# Mutating a nanobody against the endoribonuclease HigB

The nanobody covered a patch of the bacterial endoribonuclease HigB made up of the extended N-terminal segment, the short helix that follows it and one face of a second helix. This surface offered exposed backbone, hydrophobic side chains and several charged groups. Nothing was measured at the bench: all structures and outcomes here are computed predictions.

HigB sequence: MILSFKHKGLARFFEHGSKSGIQAQHADRLRLILGRLHVATAARDMDLAGLRLHALKGERKSVWSVWVSGNWRVTFQFVGRDVELVDYEDYH

Starting nanobody: QWQLVESGGGLVQAGGSLRLSCTASGFISWKPVMGWYRQTAGNEREWVALIWYDGFTQYADSVKGRFTISRDNAKNTVYLQMNSLKPEDTAVYYCTARKFKRGELDSEYYWGQGTPVTVSS

Modelled complex:
């Protein structure tokens, strides 16, 4: 289950579908990602075609990333079987 | 304070059907993401189905095509229609809803007390 977010707009979108804090064209993609994250129990449950799952390196070595669109990513980490610190980043 | 109350569990033969209900006992001004989980003795809770605020649904592979989640927002109720039941579906079924806290980034979840389902062979 998702226990926390780093991104307020993404948290509101997950809670009640508000698009005001996200890019509106990402809504369907973000719903797919968030829905899968909410029920995932390990990072490899996110290893789906087109998501480009990969682990980050360096100081963020416990963080995983999936692709949204263009330069946009959703990042997250596991605590046991739950997901924390879900973020929505424009890489660059 | 509001609570989630599950009902509709019971004993049914394999191939049978049950409809579970989950009603919020208080007022909910938002439409949280809600779901069903199940648990057998000595095991972790297993996700079954999820419904979003706009009616979008997701299912575990083990129940896809047999179970249907739905929501009646006027009644603050979520349903799980369970068809073609198998002995492997025997569990305590729990309803959950994400608790909204204004301005909070942390998620808390409400859980029902559970409704037992037994599927005999």
């Amino acid at each position: 289950m998702i226990l926390s977010f780093k991104h307020k707009g993404l948290a509101r979108f997950f809670e009640h579908g508000s698009k005001s804090g996200i890019q509106a064209q990402h809504a369907d993609r973000l719903r797919l990602i968030l829905g899968r994250l909410h029920v995932a129990t390990a990072a490899r449950d996110m290893d789906l075609a087109g998501l480009r799952l990969h682990a980050l390196k360096g100081e963020r070595k416990s963080v995983w990333s999936v692709w949204v669109s263009g330069n946009w990513r959703v990042t997250f980490q596991f605590v046991g079987r739950d997901v924390e610190l879900v973020d929505y980043e424009d890489y660059h | 304070q509001w609570q989630l109350v599950e009902s509709g569990g019971g004993l049914v033969q394999a191939g049978g059907s049950l409809r579970l209900s989950c009603t919020a006992s208080g007022f909910i001004s938002w439409k949280p993401v809600m779901g069903w989980y199940r648990q057998t003795a000595g095991n972790e809770r297993e996700w079954v189905a999820l419904i979003w605020y706009d009616g979008f649904t997701q299912y575990a592979d083990s129940v896809k095509g047999r179970f249907t989640i739905s929501r009646d927002n006027a009644k603050n109720t979520v349903y799980l229609q369970m068809n073609s039941l198998k002995p492997e579906d025997t569990a305590v079924y729990y309803c959950t809803a994400r608790k909204f806290k204004r301005g909070e980034l942390d998620s808390e979840y409400y859980w029902g007390q559970g409704t037992p389902v037994t599927v005999s062979s």

Residues are numbered sequentially along each chain, not by an antibody scheme. In the starting model, the nanobody's third binding loop, CDR3, ran along HigB's N-terminal segment and paired with the backbone of its Leu3 and Phe5. CDR2 lay against the helices, and framework residues covered HigB Met1 and Val39. Each mutant was built on the best design so far and compared with it.

## Mutant 1: Tyr109→Leu

Checked Tyr109→Leu in silico; it looked like a downgrade in predicted binding. In CDR3, Tyr109 had rested against HigB Met1, Ile2 and His38 and hydrogen-bonded to the Ile2 backbone. Leucine, shorter and without a hydroxyl, kept only Met1. Nanobody Arg98 picked up a bond to that backbone but lost its salt bridge to HigB Glu15, so the cost may have extended beyond the mutated site. Tyrosine stayed.

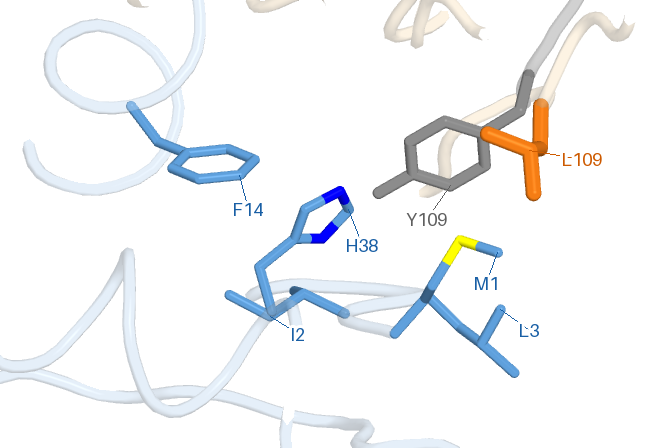
Tyr109→Leu near HigB Met1, Ile2 and His38, with the old side chain gray, the new one orange and target residues blue. These views use one predicted model apiece and draw its polar contacts as dashes; the description keeps to bonds found in a majority of the models.

## Mutant 2: Gln58→Leu and Phe100→Ser

Gln58→Leu with Phe100→Ser was predicted to make binding stronger. In CDR2, leucine lay on HigB Gly35 as glutamine had. In CDR3, serine only grazed HigB Glu15, which the phenylalanine had leaned on.

A helical glycine leaves a shallow surface that may suit a nonpolar partner, but the contacts did not clearly explain the gain, and neither mutation could be credited alone. Both were carried forward.

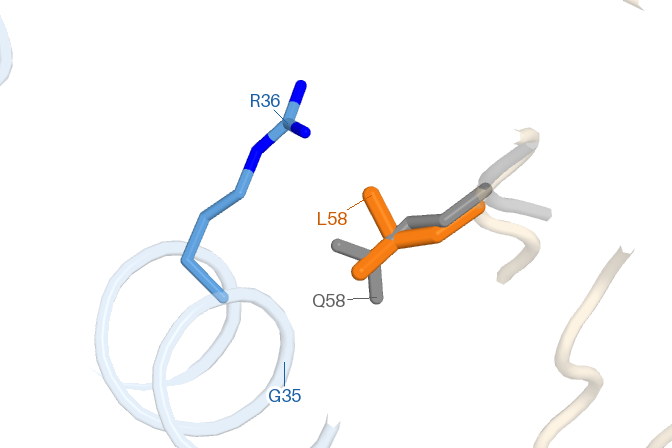
Gln58→Leu beside HigB Gly35 and Arg36.

## Mutant 3: Asp54→Arg and Ser107→Phe

Flag on Asp54→Arg with Ser107→Phe: the model pointed to an affinity loss. Asp54 in CDR2 had formed a salt bridge with HigB Arg31, whereas arginine bonded to the backbone of HigB His16. In CDR3, Phe107 kept serine's backbone pairing with HigB Leu3 but packed against the target's Ile2, Phe5 and Phe14 instead of Leu3. Reversing the charge near Arg31 was a plausible cost, though it could not be separated from the added bulk at 107. Neither mutation was kept.

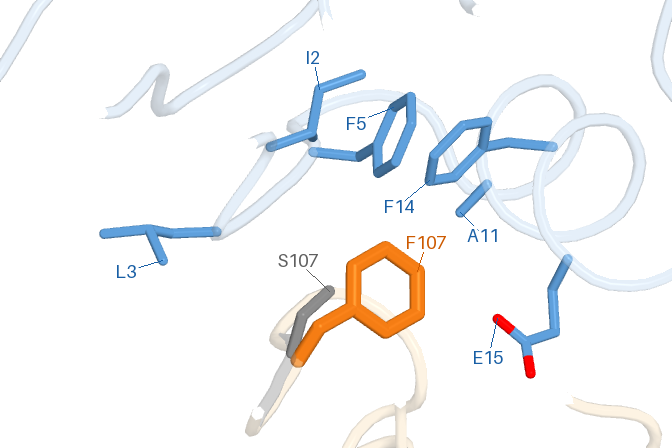
Ser107→Phe among HigB Ile2, Leu3, Phe5 and Phe14.

## Mutant 4: Leu58→Thr

Checked Leu58→Thr by computation; it came out as a poorer predicted binder. Leucine had covered HigB Gly35, while threonine made no lasting contact with the target. Nanobody Trp52 also came away from HigB Arg31. Threonine was probably too short to reach the helix, which both glutamine and leucine had done. Leu58 was retained.

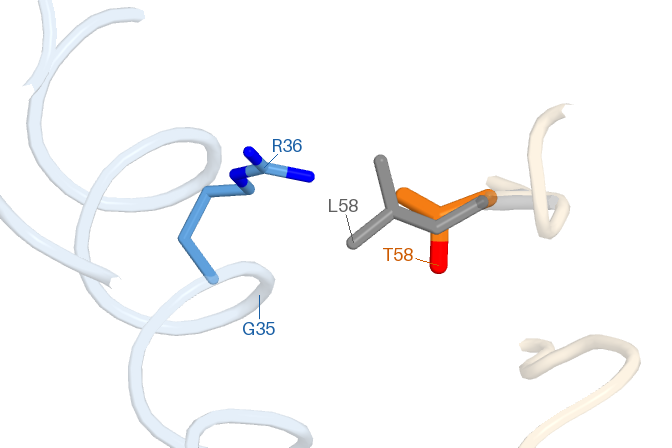
Leu58→Thr with HigB Gly35 and Arg36.

## Mutant 5: Arg98→Trp

Arg98→Trp made modelled binding stronger. This CDR3 arginine had touched HigB Phe14 and formed a salt bridge with Glu15. Tryptophan gave up the charge pair, settled against the target's Phe5, Phe14, Glu15 and His38, and hydrogen-bonded to its Ile2 backbone.

An indole offers a broad ring face and an NH donor, which seemed to suit an aromatic site bordered by exposed backbone. Meanwhile, nanobody Tyr109 lost its own bond to HigB Ile2, and nanobody Leu50 left HigB His38. Trp98 joined the best design so far.

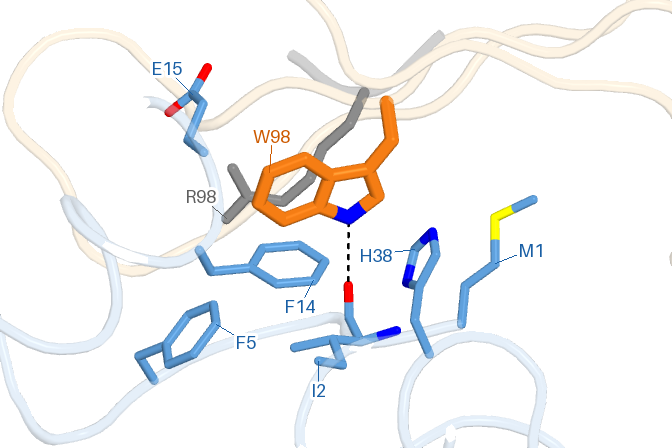
Arg98→Trp among HigB Ile2, Phe5, Phe14, Glu15 and His38.

## Mutant 6: Phe56→Glu and Trp98→Met

Flag on Phe56→Glu with Trp98→Met: a large predicted affinity loss. In CDR2, glutamate lay against HigB Arg31 as phenylalanine had, with no salt bridge despite the opposite charges. Met98 still touched HigB Phe14 and Glu15 but lost Phe5, His38 and the bond to the Ile2 backbone. Removing the indole was a likely contributor, although its share was not isolated. Both mutations were dropped.

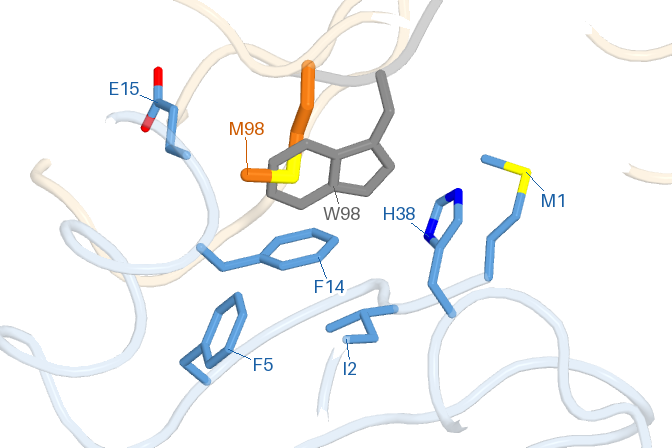
Trp98→Met with HigB Ile2, Phe5, Phe14, Glu15 and His38.

## Mutant 7: Lys99→Arg

Checked Lys99→Arg in silico; for predicted binding it looked like a wash. Either side chain at this CDR3 position only brushed HigB Glu15, so exchanging one positive charge for another presumably changed little. Nanobody Leu58 gained contact with HigB Val39, without evident benefit. Lysine stayed.

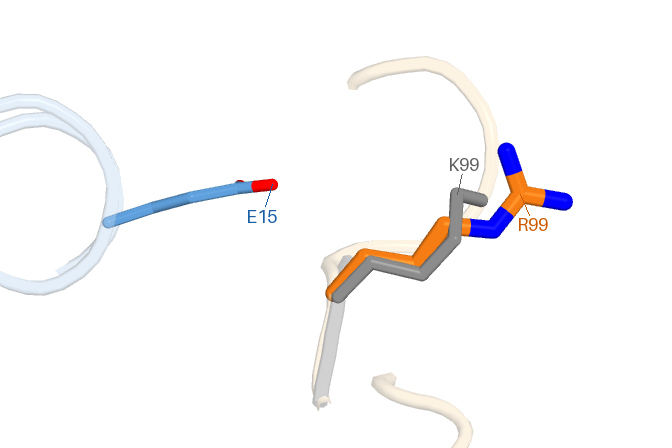
Lys99→Arg near HigB Glu15.

## Mutant 8: Ser107→Gly

Ser107→Gly was predicted to make binding much weaker. In the best design so far, the serine hydroxyl bonded to the backbone of HigB Ile2 and Leu3, and the residue also packed against Leu3. Glycine preserved only the main-chain pairing with Leu3. Losing the hydroxyl probably loosened the hold on the N-terminal segment, and glycine's flexibility may have added to the cost. Serine was kept.

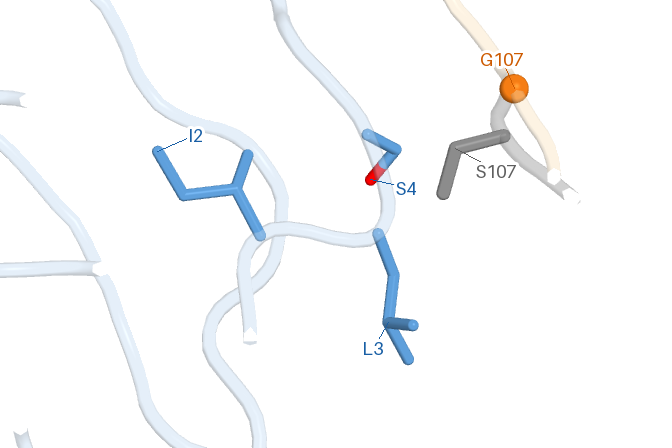
Ser107→Gly alongside HigB Ile2, Leu3 and Ser4.

## Mutant 9: Leu50→Glu and Leu105→Ile

Flag on Leu50→Glu with Leu105→Ile: a steep fall in expected affinity. In CDR2, Leu50 had made a hydrophobic contact with HigB Val39, whereas glutamate sat against Gly35. In CDR3, Ile105 kept leucine's backbone pairing with HigB Phe5 and its packing against Phe5 and Lys8, but lost Lys6. Placing a carboxylate in the interface without a charged partner may have been costly, though neither mutation was tested alone. The pair was discarded.

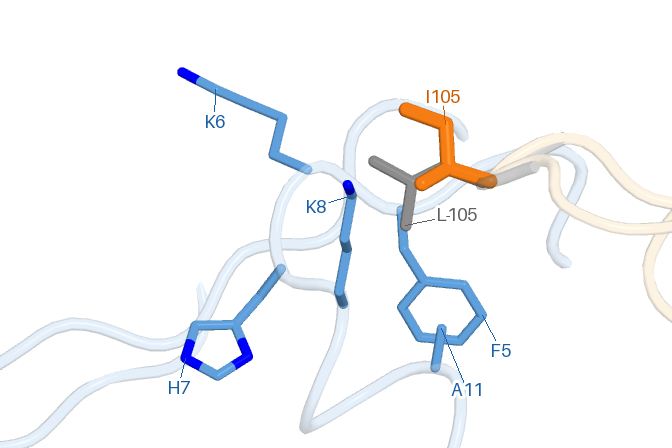
Leu105→Ile beside HigB Phe5, Lys6 and Lys8.

## Mutant 10: Ser100→Leu

Checked Ser100→Leu in the model; it looked like an upgrade in predicted binding. Serine had hydrogen-bonded to HigB Glu15 through both side chain and backbone. Leucine kept the backbone bond and added packing against the target's Phe5, Ala11 and Glu15.

Covering this largely nonpolar patch seemed worth more than the hydroxyl's bond. Shape probably mattered too, since the original phenylalanine, though hydrophobic, had reached only HigB Glu15 in the starting model. Leu100 was carried forward.

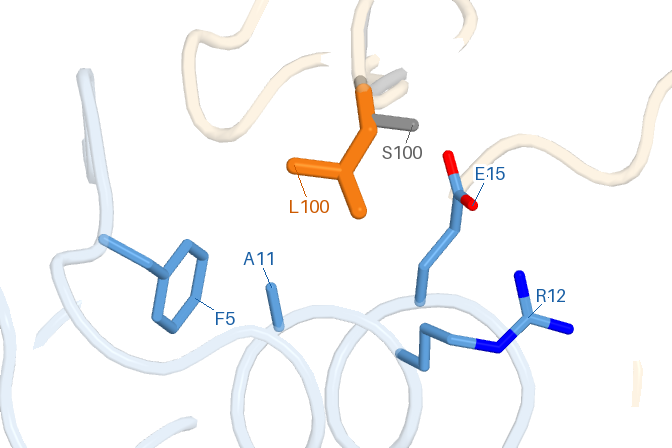
Ser100→Leu with HigB Phe5, Ala11 and Glu15.

## Mutant 11: Lys99→Arg

Lys99→Arg, now next to nanobody Leu100, left computed binding about the same. As before, both lysine and arginine made only glancing contact with HigB Glu15. The new neighbour apparently gave position 99 no greater role, and the mutation was not adopted.

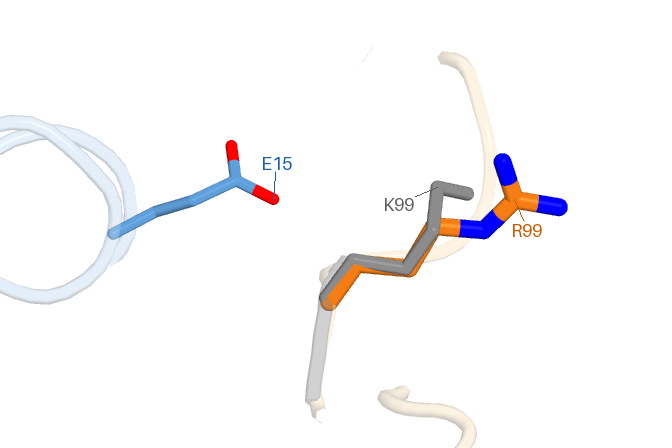
Lys99→Arg beside HigB Glu15.

## Mutant 12: Leu100→Thr and Leu105→Ile

Flag on Leu100→Thr with Leu105→Ile: a predicted drop in affinity. Thr100 restored a side-chain hydrogen bond to HigB Glu15 but no longer reached Phe5 or Ala11. Ile105 again held its backbone pairing and lost HigB Lys6. Both new residues branch close to the backbone and may have covered the surface less well than leucine, so either could have contributed. Both leucines stayed.

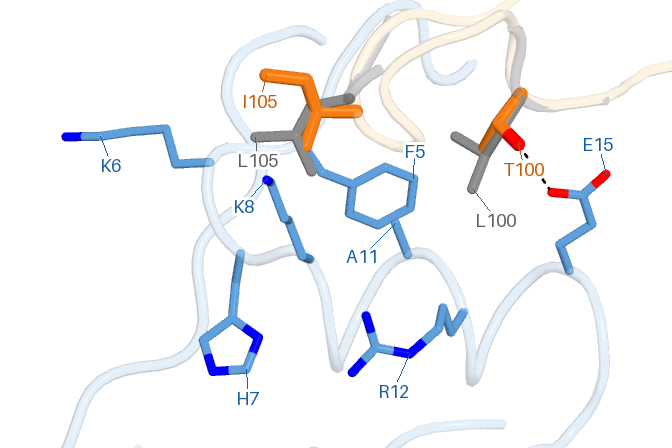
Leu100→Thr and Leu105→Ile near HigB Phe5, Lys6, Lys8, Ala11 and Glu15.

## Mutant 13: Ser107→Tyr

Checked Ser107→Tyr in silico; the prediction was a binder downgrade. Tyrosine kept the main-chain pairing with HigB Leu3, lay against Phe5 and Phe14, and bonded to the backbone of Ala11 and Glu15. Serine's side-chain bonds to HigB Ile2 and Leu3 were gone, and nanobody Leu50, Trp52 and Leu58 each lost contacts. The ring carried the hydroxyl to a different site and may have shifted how CDR2 sat on the helices. The mutant was set aside.

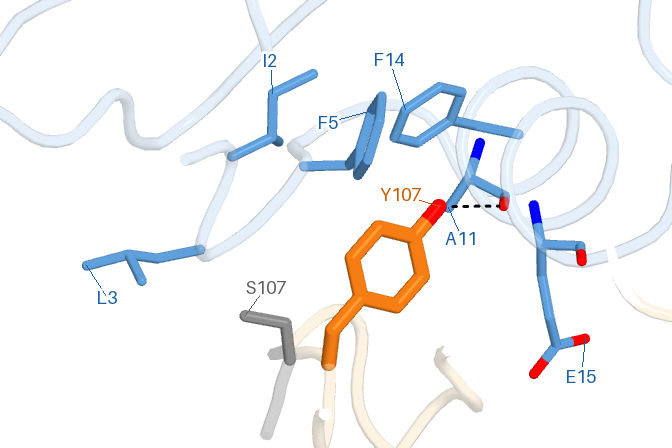
Ser107→Tyr among HigB Leu3, Phe5, Ala11, Phe14 and Glu15.

## Mutant 14: Trp98→Val

Trp98→Val made predicted binding far weaker. Valine reached only HigB Phe14, giving up Phe5, Glu15, His38 and the bond to the Ile2 backbone. Nanobody Tyr109 regained its bond to HigB Ile2 and nanobody Leu50 returned to HigB His38, but these did not make up the difference. This single mutation suggested that the site needed a large side chain to fill it. Tryptophan was retained.

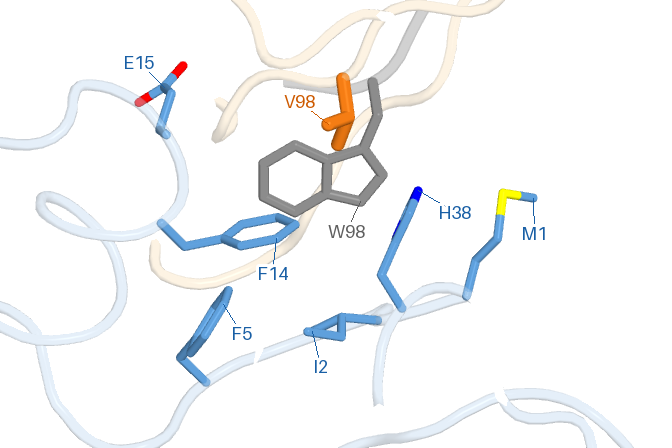
Trp98→Val with HigB Ile2, Phe5, Phe14, Glu15 and His38.

## Mutant 15: Ser107→Val

Flag on Ser107→Val: a loss of modelled affinity. Valine nestled against HigB Ile2, Leu3, Phe5 and Phe14 and kept the main-chain pairing, but had no hydroxyl to bond to the target backbone. Nanobody Trp52 also lost its hydrogen bond to HigB Phe14. As with tyrosine, extra packing did not appear to replace serine's short polar reach. Ser107 stayed.

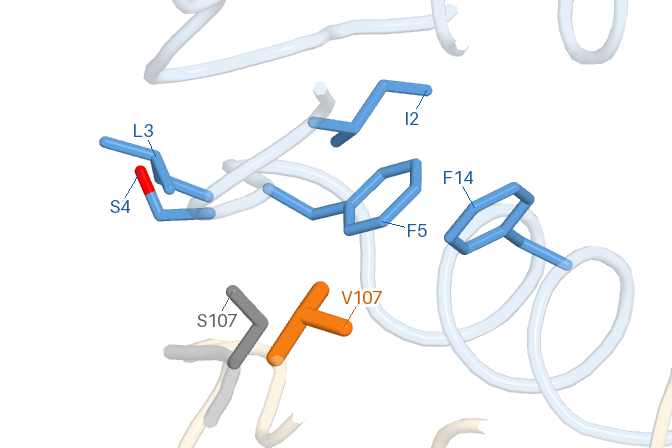
Ser107→Val beside HigB Ile2, Leu3, Phe5 and Phe14.

## Mutant 16: Trp98→Tyr

Checked Trp98→Tyr by computation; it looked like a step down in predicted binding. Tyrosine touched HigB Phe14 and Glu15 but missed Phe5, His38 and the Ile2 backbone. Nanobody Val33 gained contacts with the target's first helix, while nanobody Leu100 lost HigB Phe5. An aromatic ring alone seemed insufficient, pointing to the indole's breadth and the placement of its NH. The mutation was not kept.

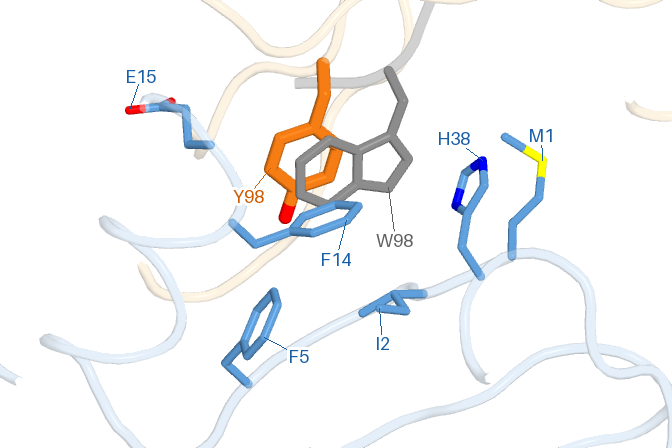
Trp98→Tyr among HigB Ile2, Phe5, Phe14, Glu15 and His38.

## Mutant 17: Ile28→Thr and Tyr109→Ile

Ile28→Thr with Tyr109→Ile made essentially no difference to predicted binding. Position 28 in CDR1 had no persistent target contact with either residue. Ile109 kept tyrosine's contact with HigB Met1 and lost the one with Leu3.

When leucine was tried at 109, the tyrosine had also touched HigB His38 and bonded to the Ile2 backbone. Nanobody Trp98 had since taken over those roles, which may explain the tolerance here, although an offsetting effect at 28 could not be excluded. Neither mutation was adopted.

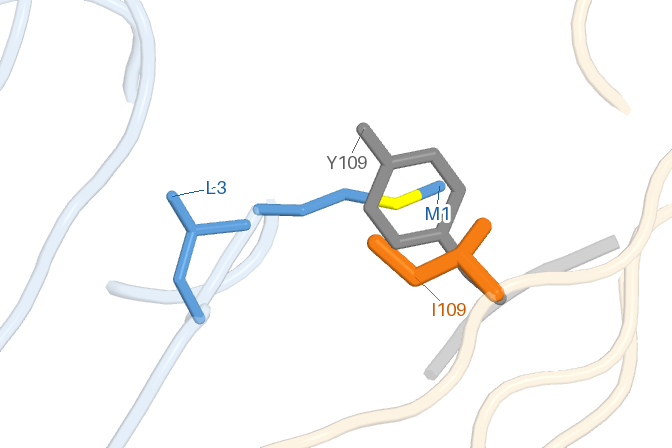
Tyr109→Ile near HigB Met1 and Leu3.

## The final design

The best design overall was mutant 10, which differed from the start by Gln58→Leu, Arg98→Trp and Phe100→Leu, the last reached by way of serine. It was predicted to bind far better than the starting nanobody, and its interface was modelled with confidence.

Final nanobody: QWQLVESGGGLVQAGGSLRLSCTASGFISWKPVMGWYRQTAGNEREWVALIWYDGFTLYADSVKGRFTISRDNAKNTVYLQMNSLKPEDTAVYYCTAWKLKRGELDSEYYWGQGTPVTVSS

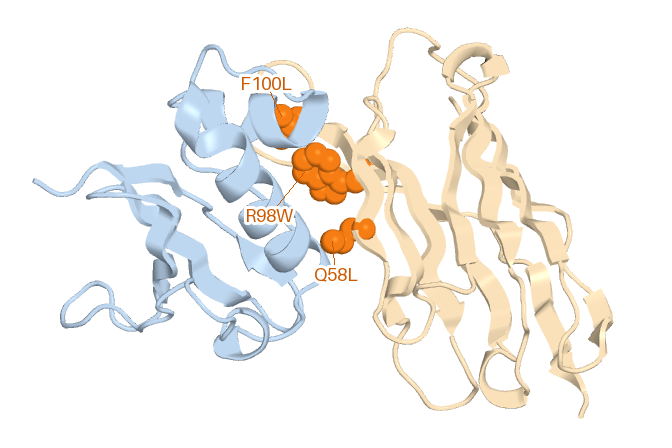
The final complex, with HigB pale blue, the nanobody pale orange and the side chains that differ from the start as orange spheres.

## What HigB wants from a binder

The predictions favored a CDR3 that bonded to HigB's N-terminal backbone while covering the nonpolar surface beside it. Tryptophan at binder position 98 did both, reaching the target's Ile2 backbone, Phe5, Phe14 and His38. Serine at 107 supplied a small side chain with a hydroxyl close to the backbone of HigB Ile2 and Leu3. Leucine at 100 covered HigB Phe5 and Ala11, and leucine at 105 lay along the target's Phe5, Lys6 and Lys8.

On the second helix, the favored design placed binder Leu50 and Leu58 over the surface formed by HigB Gly35 and Val39, and met HigB Arg31 with binder Asp54 and Phe56. The preferences at 50, 54, 56 and 105 were less certain, because those positions changed only in double mutants. Position 99 accepted either lysine or arginine, and 109 appeared more tolerant once Trp98 was present.

The models argued against shrinking the side chain at 98, shortening the one at 58, and replacing Ser107 with either glycine or something bulkier. More tentatively, they disfavored a positive charge at 54 and a negative one at 50. Added packing was favored where the hydrogen bonds to HigB's N-terminal backbone were maintained, and disfavored where it displaced them.